Point mutations in a nanobody against a glutaredoxin family protein

Target, a glutaredoxin family protein from a Spirochaetota bacterium: MIENITFTYRDGSHDAGNVTVYALSTCGHCKRALNFLDSNSVKYRFVYVDLLPSEEKNKLKDYLVQKSNMYVAFPFLVIDDNTFFTGFIEEEWRRMLKLEK

Starting nanobody: QVQLQESGGGLEQAGDSLRLSCAASGLTSDDTRDGWFRQAPGKEREFVAYIRLSDGSTYYTNSVKGRFTISRDNAKNTVYLQMNSLKPEDTAVYYCARLIIIRYPGGGLAERYWGQGTQVTVSS

Predicted structure:
């Protein structure tokens, strides 16, 4: 199911693993999170979940809840299918992405 | 800071039973879940069962319900998977896993840790 989602890929010199951001196109926190990643040259991919068809959106949310055992709110960060973080807190994202302070 | 060590894998015949153990130590949180995943050759790692450390509640994937039982010995910090009525499709590498969930105002973190895996082979 997630394999059928078309992600937007952003290249970057900082490789923190398989970094994926689930976002909403109209969400301010999501814009700040993506801007933060771009500003730190992080290699990542993302998708605007609100721009997906409703059935795909619901299946994706269920998938993310199943994987992380957390409710899904945006932005939602996944690293290597092992680290899951809900919301944008710059200090926490910096730590998880192994970025210098 | 999380250490997970599986044991108890082996070769069994269909219909037999086998018990896996996982010595699980290190970091926990108020919402920590220990459990088992498995990976058959050529397939993605799939969820099998977990037990919530806080209250002992359990959850199983549909294909093992009624055959597998997860349990925990708090004194030994060991999680068990009792596998009864084994089938050839249960053949896989079984991984112990810990999921640590920490909630923040405005967000949340979940991190999963893996053991090294133990092979279970079930022949017909």
């Amino acid at each position: 199911m997630i394999e059928n989602i078309t992600f937007t890929y952003r290249d970057g010199s900082h490789d923190a693993g398989n970094v994926t951001v689930y976002a909403l196109s109209t969400c301010g926190h999501c814009k700040r999170a993506l801007n933060f990643l771009d500003s730190n040259s992080v290699k990542y991919r993302f998708v605007y979940v609100d721009l997906l068809p409703s059935e795909e959106k619901n299946k994706l949310k269920d998938y993310l809840v199943q994987k992380s055992n957390m409710y899904v709110a945006f932005p939602f960060l996944v690293i290597d299918d092992n680290t899951f973080f809900t919301g944008f807190i710059e200090e926490e994202w910096r730590r998880m992405l192994k970025l210098e302070k | 800071q999380v250490q997970l060590q599986e044991s108890g894998g082996g070769l069994e015949q269909a219909g037999d039973s086998l018990r896996l153990s996982c010595a699980a130590s290190g970091l926990t949180s108020d919402d920590t879940r220990d459990g088992w995943f498995r990976q058959a050759p050529g397939k993605e790692r799939e969820f099998v069962a977990y037990i919530r450390l806080s209250d002992g509640s359990t959850y199983y994937t549909n294909s093992v319900k009624g055959r597998f039982t997860i349990s925990r010995d708090n004194a030994k910090n060991t999680v068990y998977l009792q596998m009864n009525s084994l089938k050839p499709e249960d053949t896989a590498v079984y991984y112990c896993a810990r999921l640590i969930i920490i909630r923040y105002p405005g967000g949340g973190l979940a991190e999963r840790y893996w053991g090294q895996g133990t092979q279970v082979t079930v022949s017909s």

The site combined a target strand, N82 to T86, with a helix end and loop around K67 to M70. The nanobody's CDR3 ran along the strand, with G108, A110 and R112 forming backbone hydrogen bonds to target T86, F84 and N82, respectively. Residues are numbered sequentially along each chain, not by an antibody scheme.

All structures and binding effects described here were predicted, not measured. Each mutant was compared with the parent sequence, meaning the best design up to that point.

1. With A110P, predicted binding suffered. In CDR3, A110 had rested against target M70 and F84 while pairing with the F84 backbone, and the mutant could not be placed reliably. Proline lacks an amide hydrogen and restricts the backbone, so it may have disrupted that pairing.

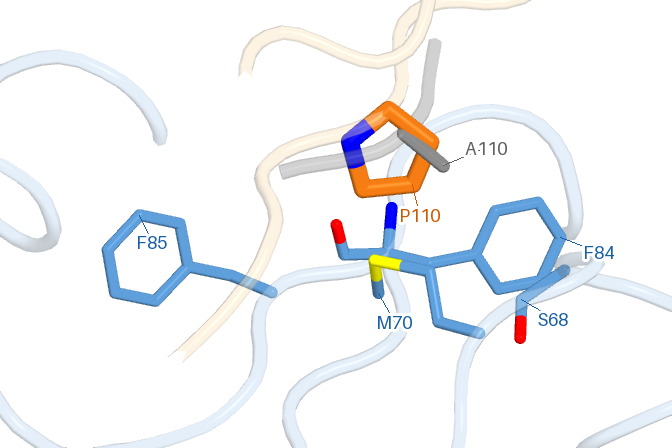
A110P laid onto the parent's pose, with the old side chain gray, the new one orange, and target S68, M70, F84 and F85 blue. The close-ups each come from a single predicted structure, whose polar contacts are dashed; some don't hold up in repeat predictions, and the text doesn't count them.

2. The computed result for L109S was weaker binding to the target. This CDR3 leucine had lain against target F85, whereas serine gave no trustworthy complex. A small polar group is plausibly a poor partner for an aromatic ring.

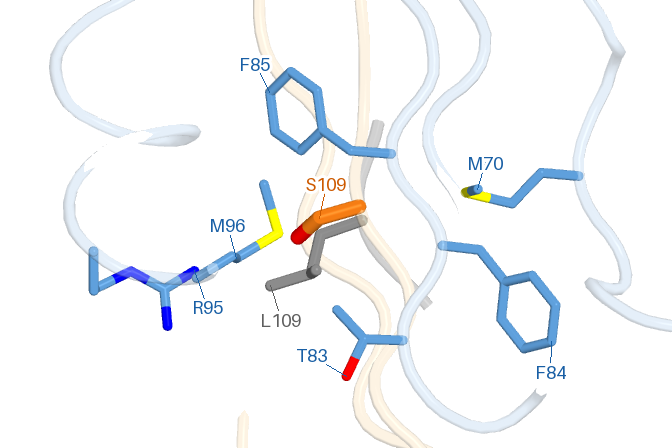
L109S near target F85, R95 and M96.

3. The predicted consequence of P105E was weakened binding. P105, in CDR3, had only grazed target I89, and the mutant had no dependable pose. So light a contact does not explain the loss.

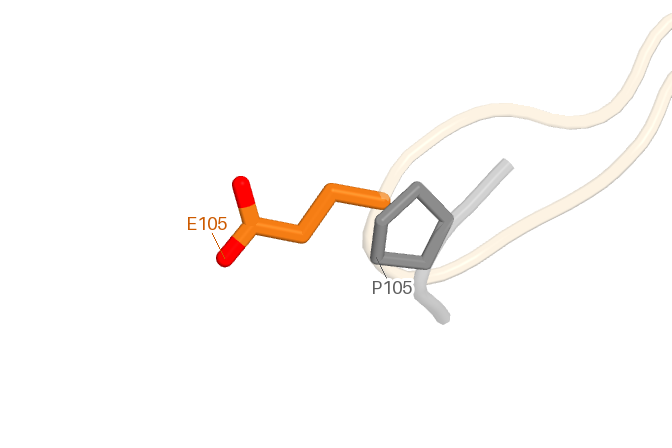
P105E, with no target residue close enough to draw.

4. L109F probably impaired binding, going by the model. Phenylalanine kept the position hydrophobic, but no convincing arrangement replaced leucine's contact with target F85. The rigid ring may have been the wrong shape.

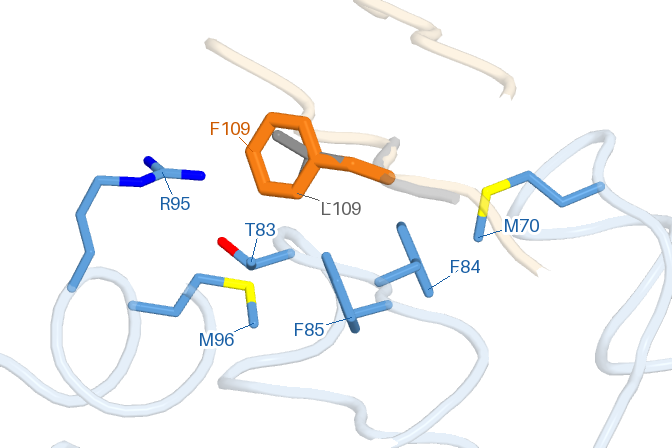
L109F beside target T83, F84 and F85.

5. A110I was likely a setback for predicted binding. The mutant's placement on the target was uncertain. Alanine's methyl group had fitted against target M70 and F84, where a larger, branched side chain may have lacked room.

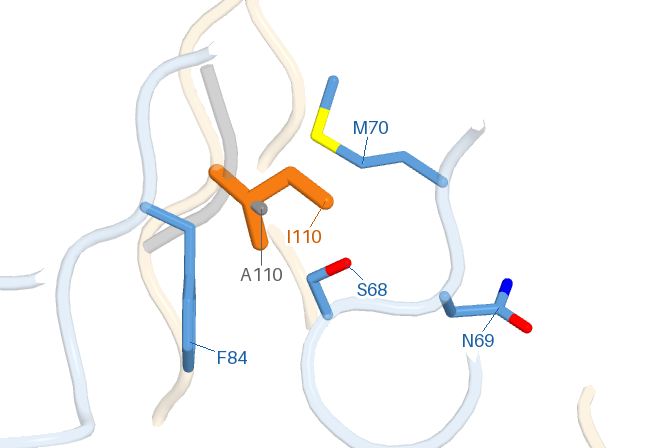
A110I with target S68, N69, M70 and F84.

6. According to the prediction, L109Y made the nanobody worse at holding the target. Like phenylalanine, tyrosine yielded no reliable complex, suggesting that an aromatic neighbor such as target F85 does not necessarily call for another ring.

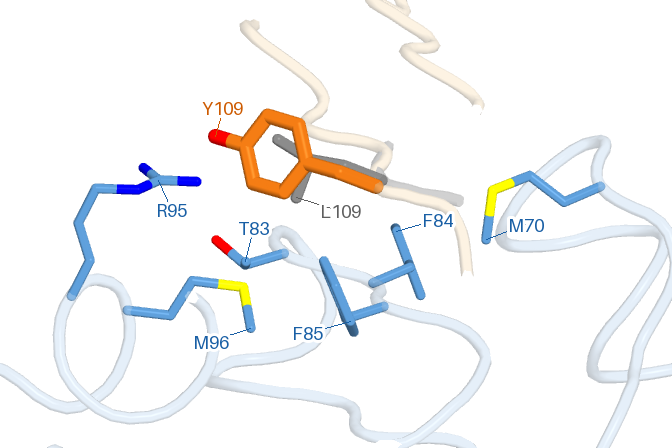
L109Y near target M70, F85 and M96.

7. In the case of A110N, modelled binding suffered, and no clear binding mode emerged. Asparagine is larger and more polar than the alanine that had touched target M70 and F84. Taken with proline and isoleucine, it suggested a need for a small residue compatible with strand pairing.

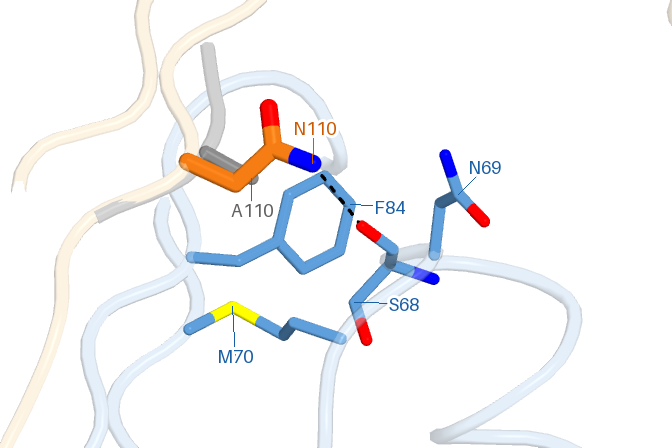
A110N among target S68, N69, M70 and F84.

8. Weaker binding was computed for L109I. Even this isomer of leucine left the pose unresolved. Since all four replacements fared worse, the fit against target F85 may have depended on leucine's particular shape as well as its hydrophobicity.

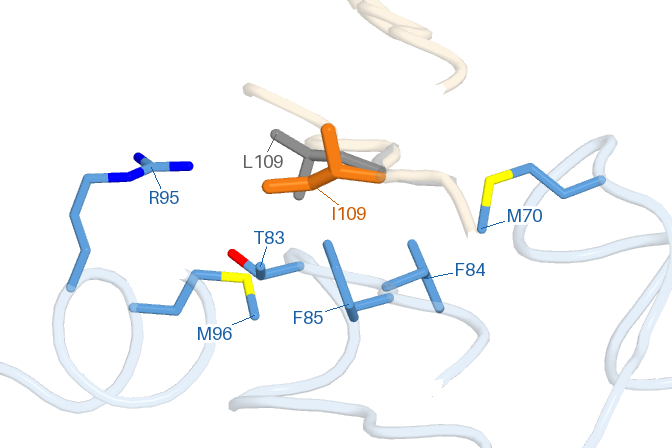
L109I alongside target F84, F85 and M96.

9. The expected consequence of G107T was preserved binding. In CDR3, glycine had scarcely reached target T86, while threonine hydrogen-bonded to its backbone and leaned on target I89. However, nanobody Y104 lost its contact with target F85, perhaps cancelling the gain. The parent sequence was kept.

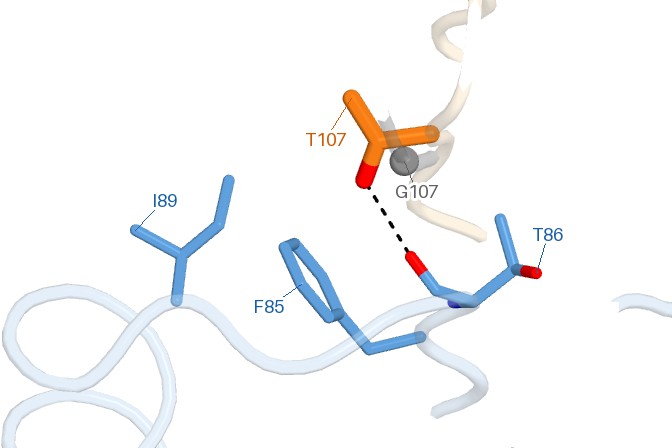
G107T with target F85, T86 and I89.

10. G107D probably impaired binding in the prediction. Glycine's faint contact with target T86 gave way to a complex too uncertain to interpret. A negative charge may have been costly near the hydrophobic target residues F85 and I89.

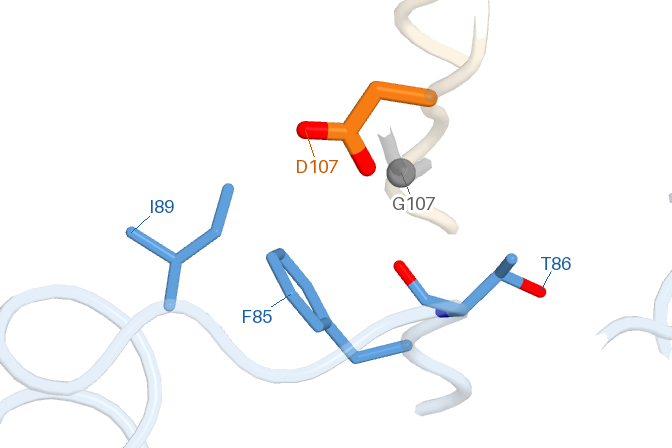
G107D laid onto the parent's pose, near target F85, T86 and I89.

11. Y50D was likely a step backward for computed binding. Y50, in CDR2, had just brushed target N69, and the mutant could not be positioned with confidence. That contact explains little, although the ring might also have supported neighboring nanobody residues.

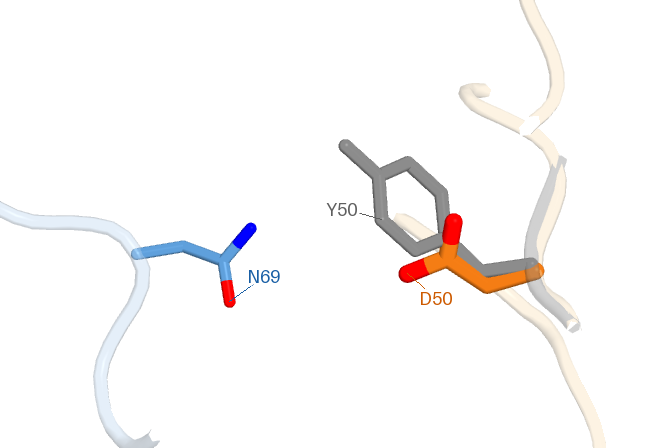
Y50D laid onto the parent's pose, beside target N69.

12. According to the prediction, E111Q made the nanobody better at holding the target. The CDR3 glutamate had simply rested on target T83. Glutamine kept that contact and added hydrogen bonds to T83 and the backbone of target N82. Its neutral amide can donate hydrogen bonds, which a charged carboxylate cannot, and this probably suited the strand. E111Q entered the parent sequence.

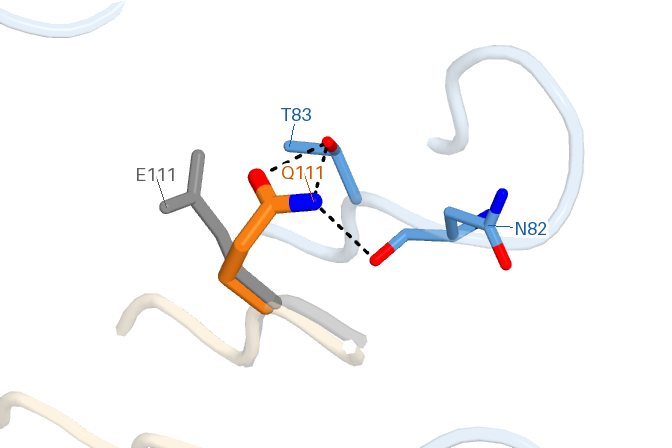
E111Q with target N82 and T83.

13. With G108I, predicted binding improved. Isoleucine retained glycine's backbone pairing with target T86, gained a further hydrogen bond to that residue, and reached target M70 and Y71. Elsewhere, nanobody R33 and R112 gained hydrogen bonds to target N69. The new side chain apparently covered hydrophobic surface that glycine had left open, and G108I was carried forward.

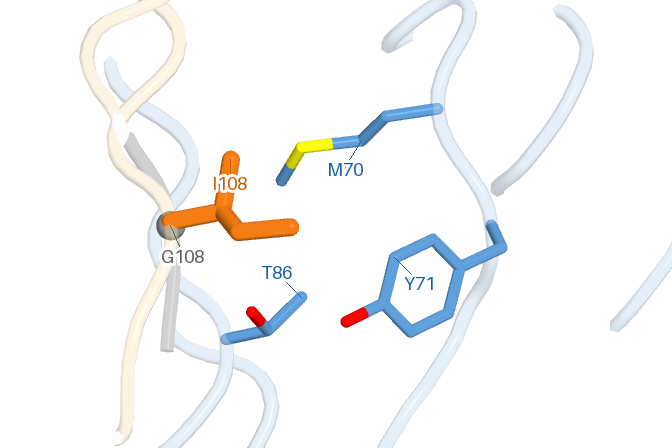
G108I with target M70, Y71 and T86.

14. The calculation for I102R gave weaker binding. Neither residue at this CDR3 position touched the target consistently. Yet nanobody Q111 lost its hydrogen bonds to target N82 and T83, and nanobody R112 lost its bond to target N69. The effect was presumably indirect, through the shape of the loop.

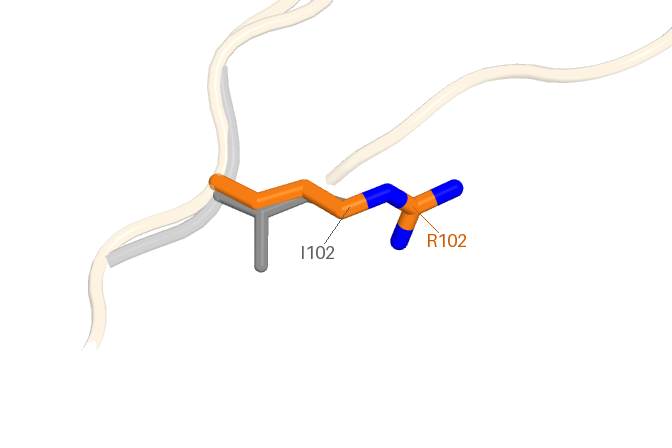
I102R, with no target residue within drawing distance.

15. The modelled consequence of L99T was greatly strengthened binding. Near the start of CDR3, leucine had pressed on target N69, whereas threonine only skimmed target S68 and N69. Meanwhile, nanobody R112 gained packing against target F84. The smaller residue may have let the loop settle more favorably, though the contacts only partly explain so large a gain. L99T joined the parent sequence.

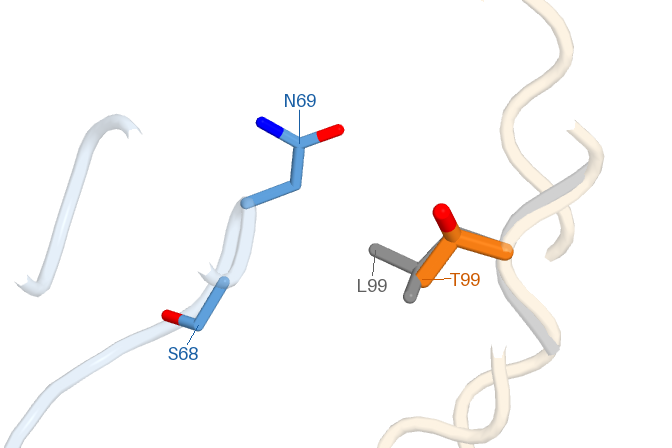
L99T beside target S68 and N69.

16. G107L probably impaired binding, and by a wide predicted margin. Glycine had lightly touched target F85, T86 and I89, while leucine lay against target F85, G87, F88 and I89. In exchange, nanobody Y104 lost target F85, and nanobody A110 lost target M70. As with threonine, added bulk seemed to displace existing contacts, this time at a much higher cost.

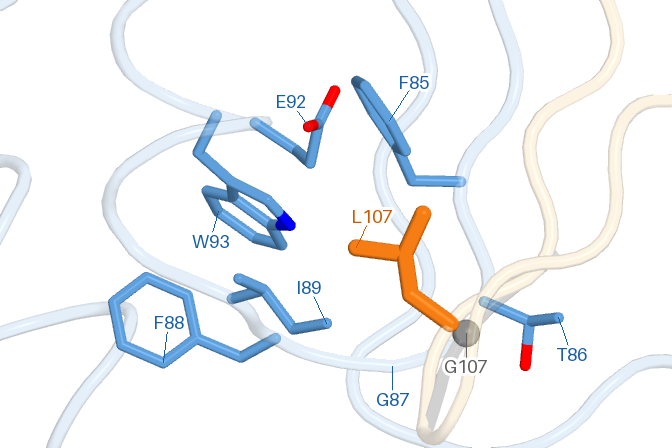
G107L near target F85, G87, F88 and I89.

17. P105K was likely a wash for predicted binding. Lysine, like proline, made only glancing contact with target I89, and nanobody E44 came near the similarly charged target E3. Proline thus seemed dispensable, but the contacts did not show why lysine was tolerated when glutamate, in an earlier parent, was not. The mutation was not kept.

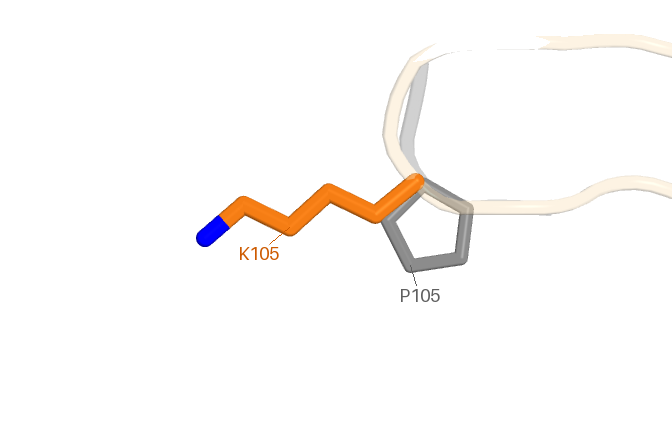
P105K, with no target residue near enough to show.

18. According to the prediction, R112S made the nanobody far worse at holding the target. This CDR3 arginine had hydrogen-bonded to target N69 and the backbones of target K67, S68 and N82, while lying against target N82 and F84. Serine produced no credible complex and was probably too short to bridge the strand and the helix end.

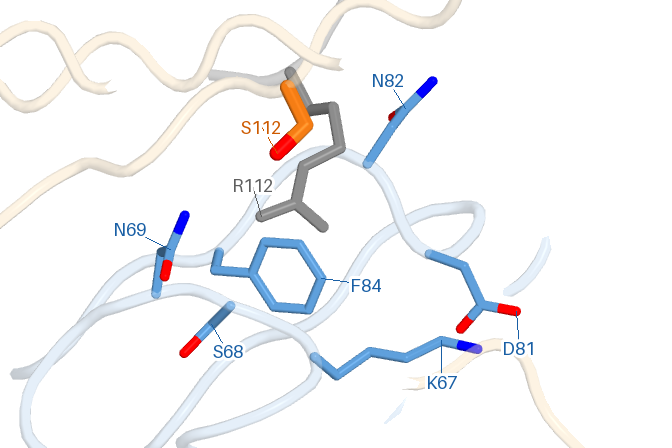
R112S with target K67, S68, N69, N82 and F84.

The best design carried L99T+G108I+E111Q and was predicted to bind far better than the starting nanobody: QVQLQESGGGLEQAGDSLRLSCAASGLTSDDTRDGWFRQAPGKEREFVAYIRLSDGSTYYTNSVKGRFTISRDNAKNTVYLQMNSLKPEDTAVYYCARTIIIRYPGGILAQRYWGQGTQVTVSS

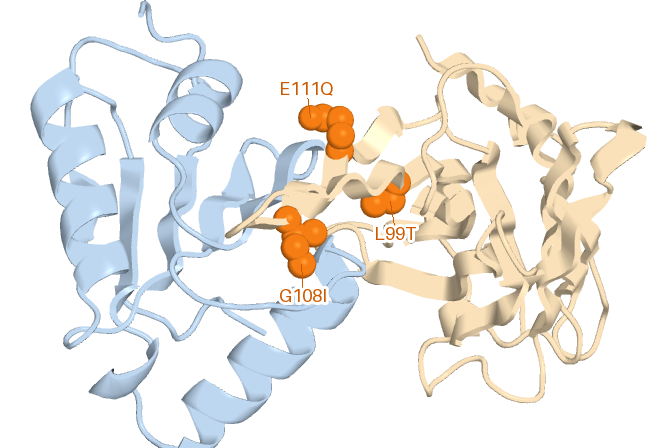
The final complex, with the target pale blue, the nanobody pale orange and the mutated side chains as orange spheres.

The final interface was modelled with confidence and extended beyond CDR3. Nanobody R33, F47 and Y50 gathered around target N69. In the framework, E44 formed a salt bridge with target K67 and a hydrogen bond with target Y63, while W114 hydrogen-bonded to target D81 and N82.

For this target, the predictions favored a CDR3 paired with the target's N82 to T86 strand, with each side chain suited to its neighbors. That meant a hydrophobic residue at nanobody position 108 against target M70, leucine at 109 against target F85, and a small alanine at 110 against target M70 and F84. They also favored a neutral amide at 111 for target N82 and T83, a long arginine at 112 reaching the helix end, and the smaller threonine over leucine at 99.

The predictions argued against replacing nanobody L109, A110 or R112, placing acidic residues at 50, 105 or 107, or putting arginine at 102. They also disfavored a bulky residue at 107, where new contacts came at the expense of established ones.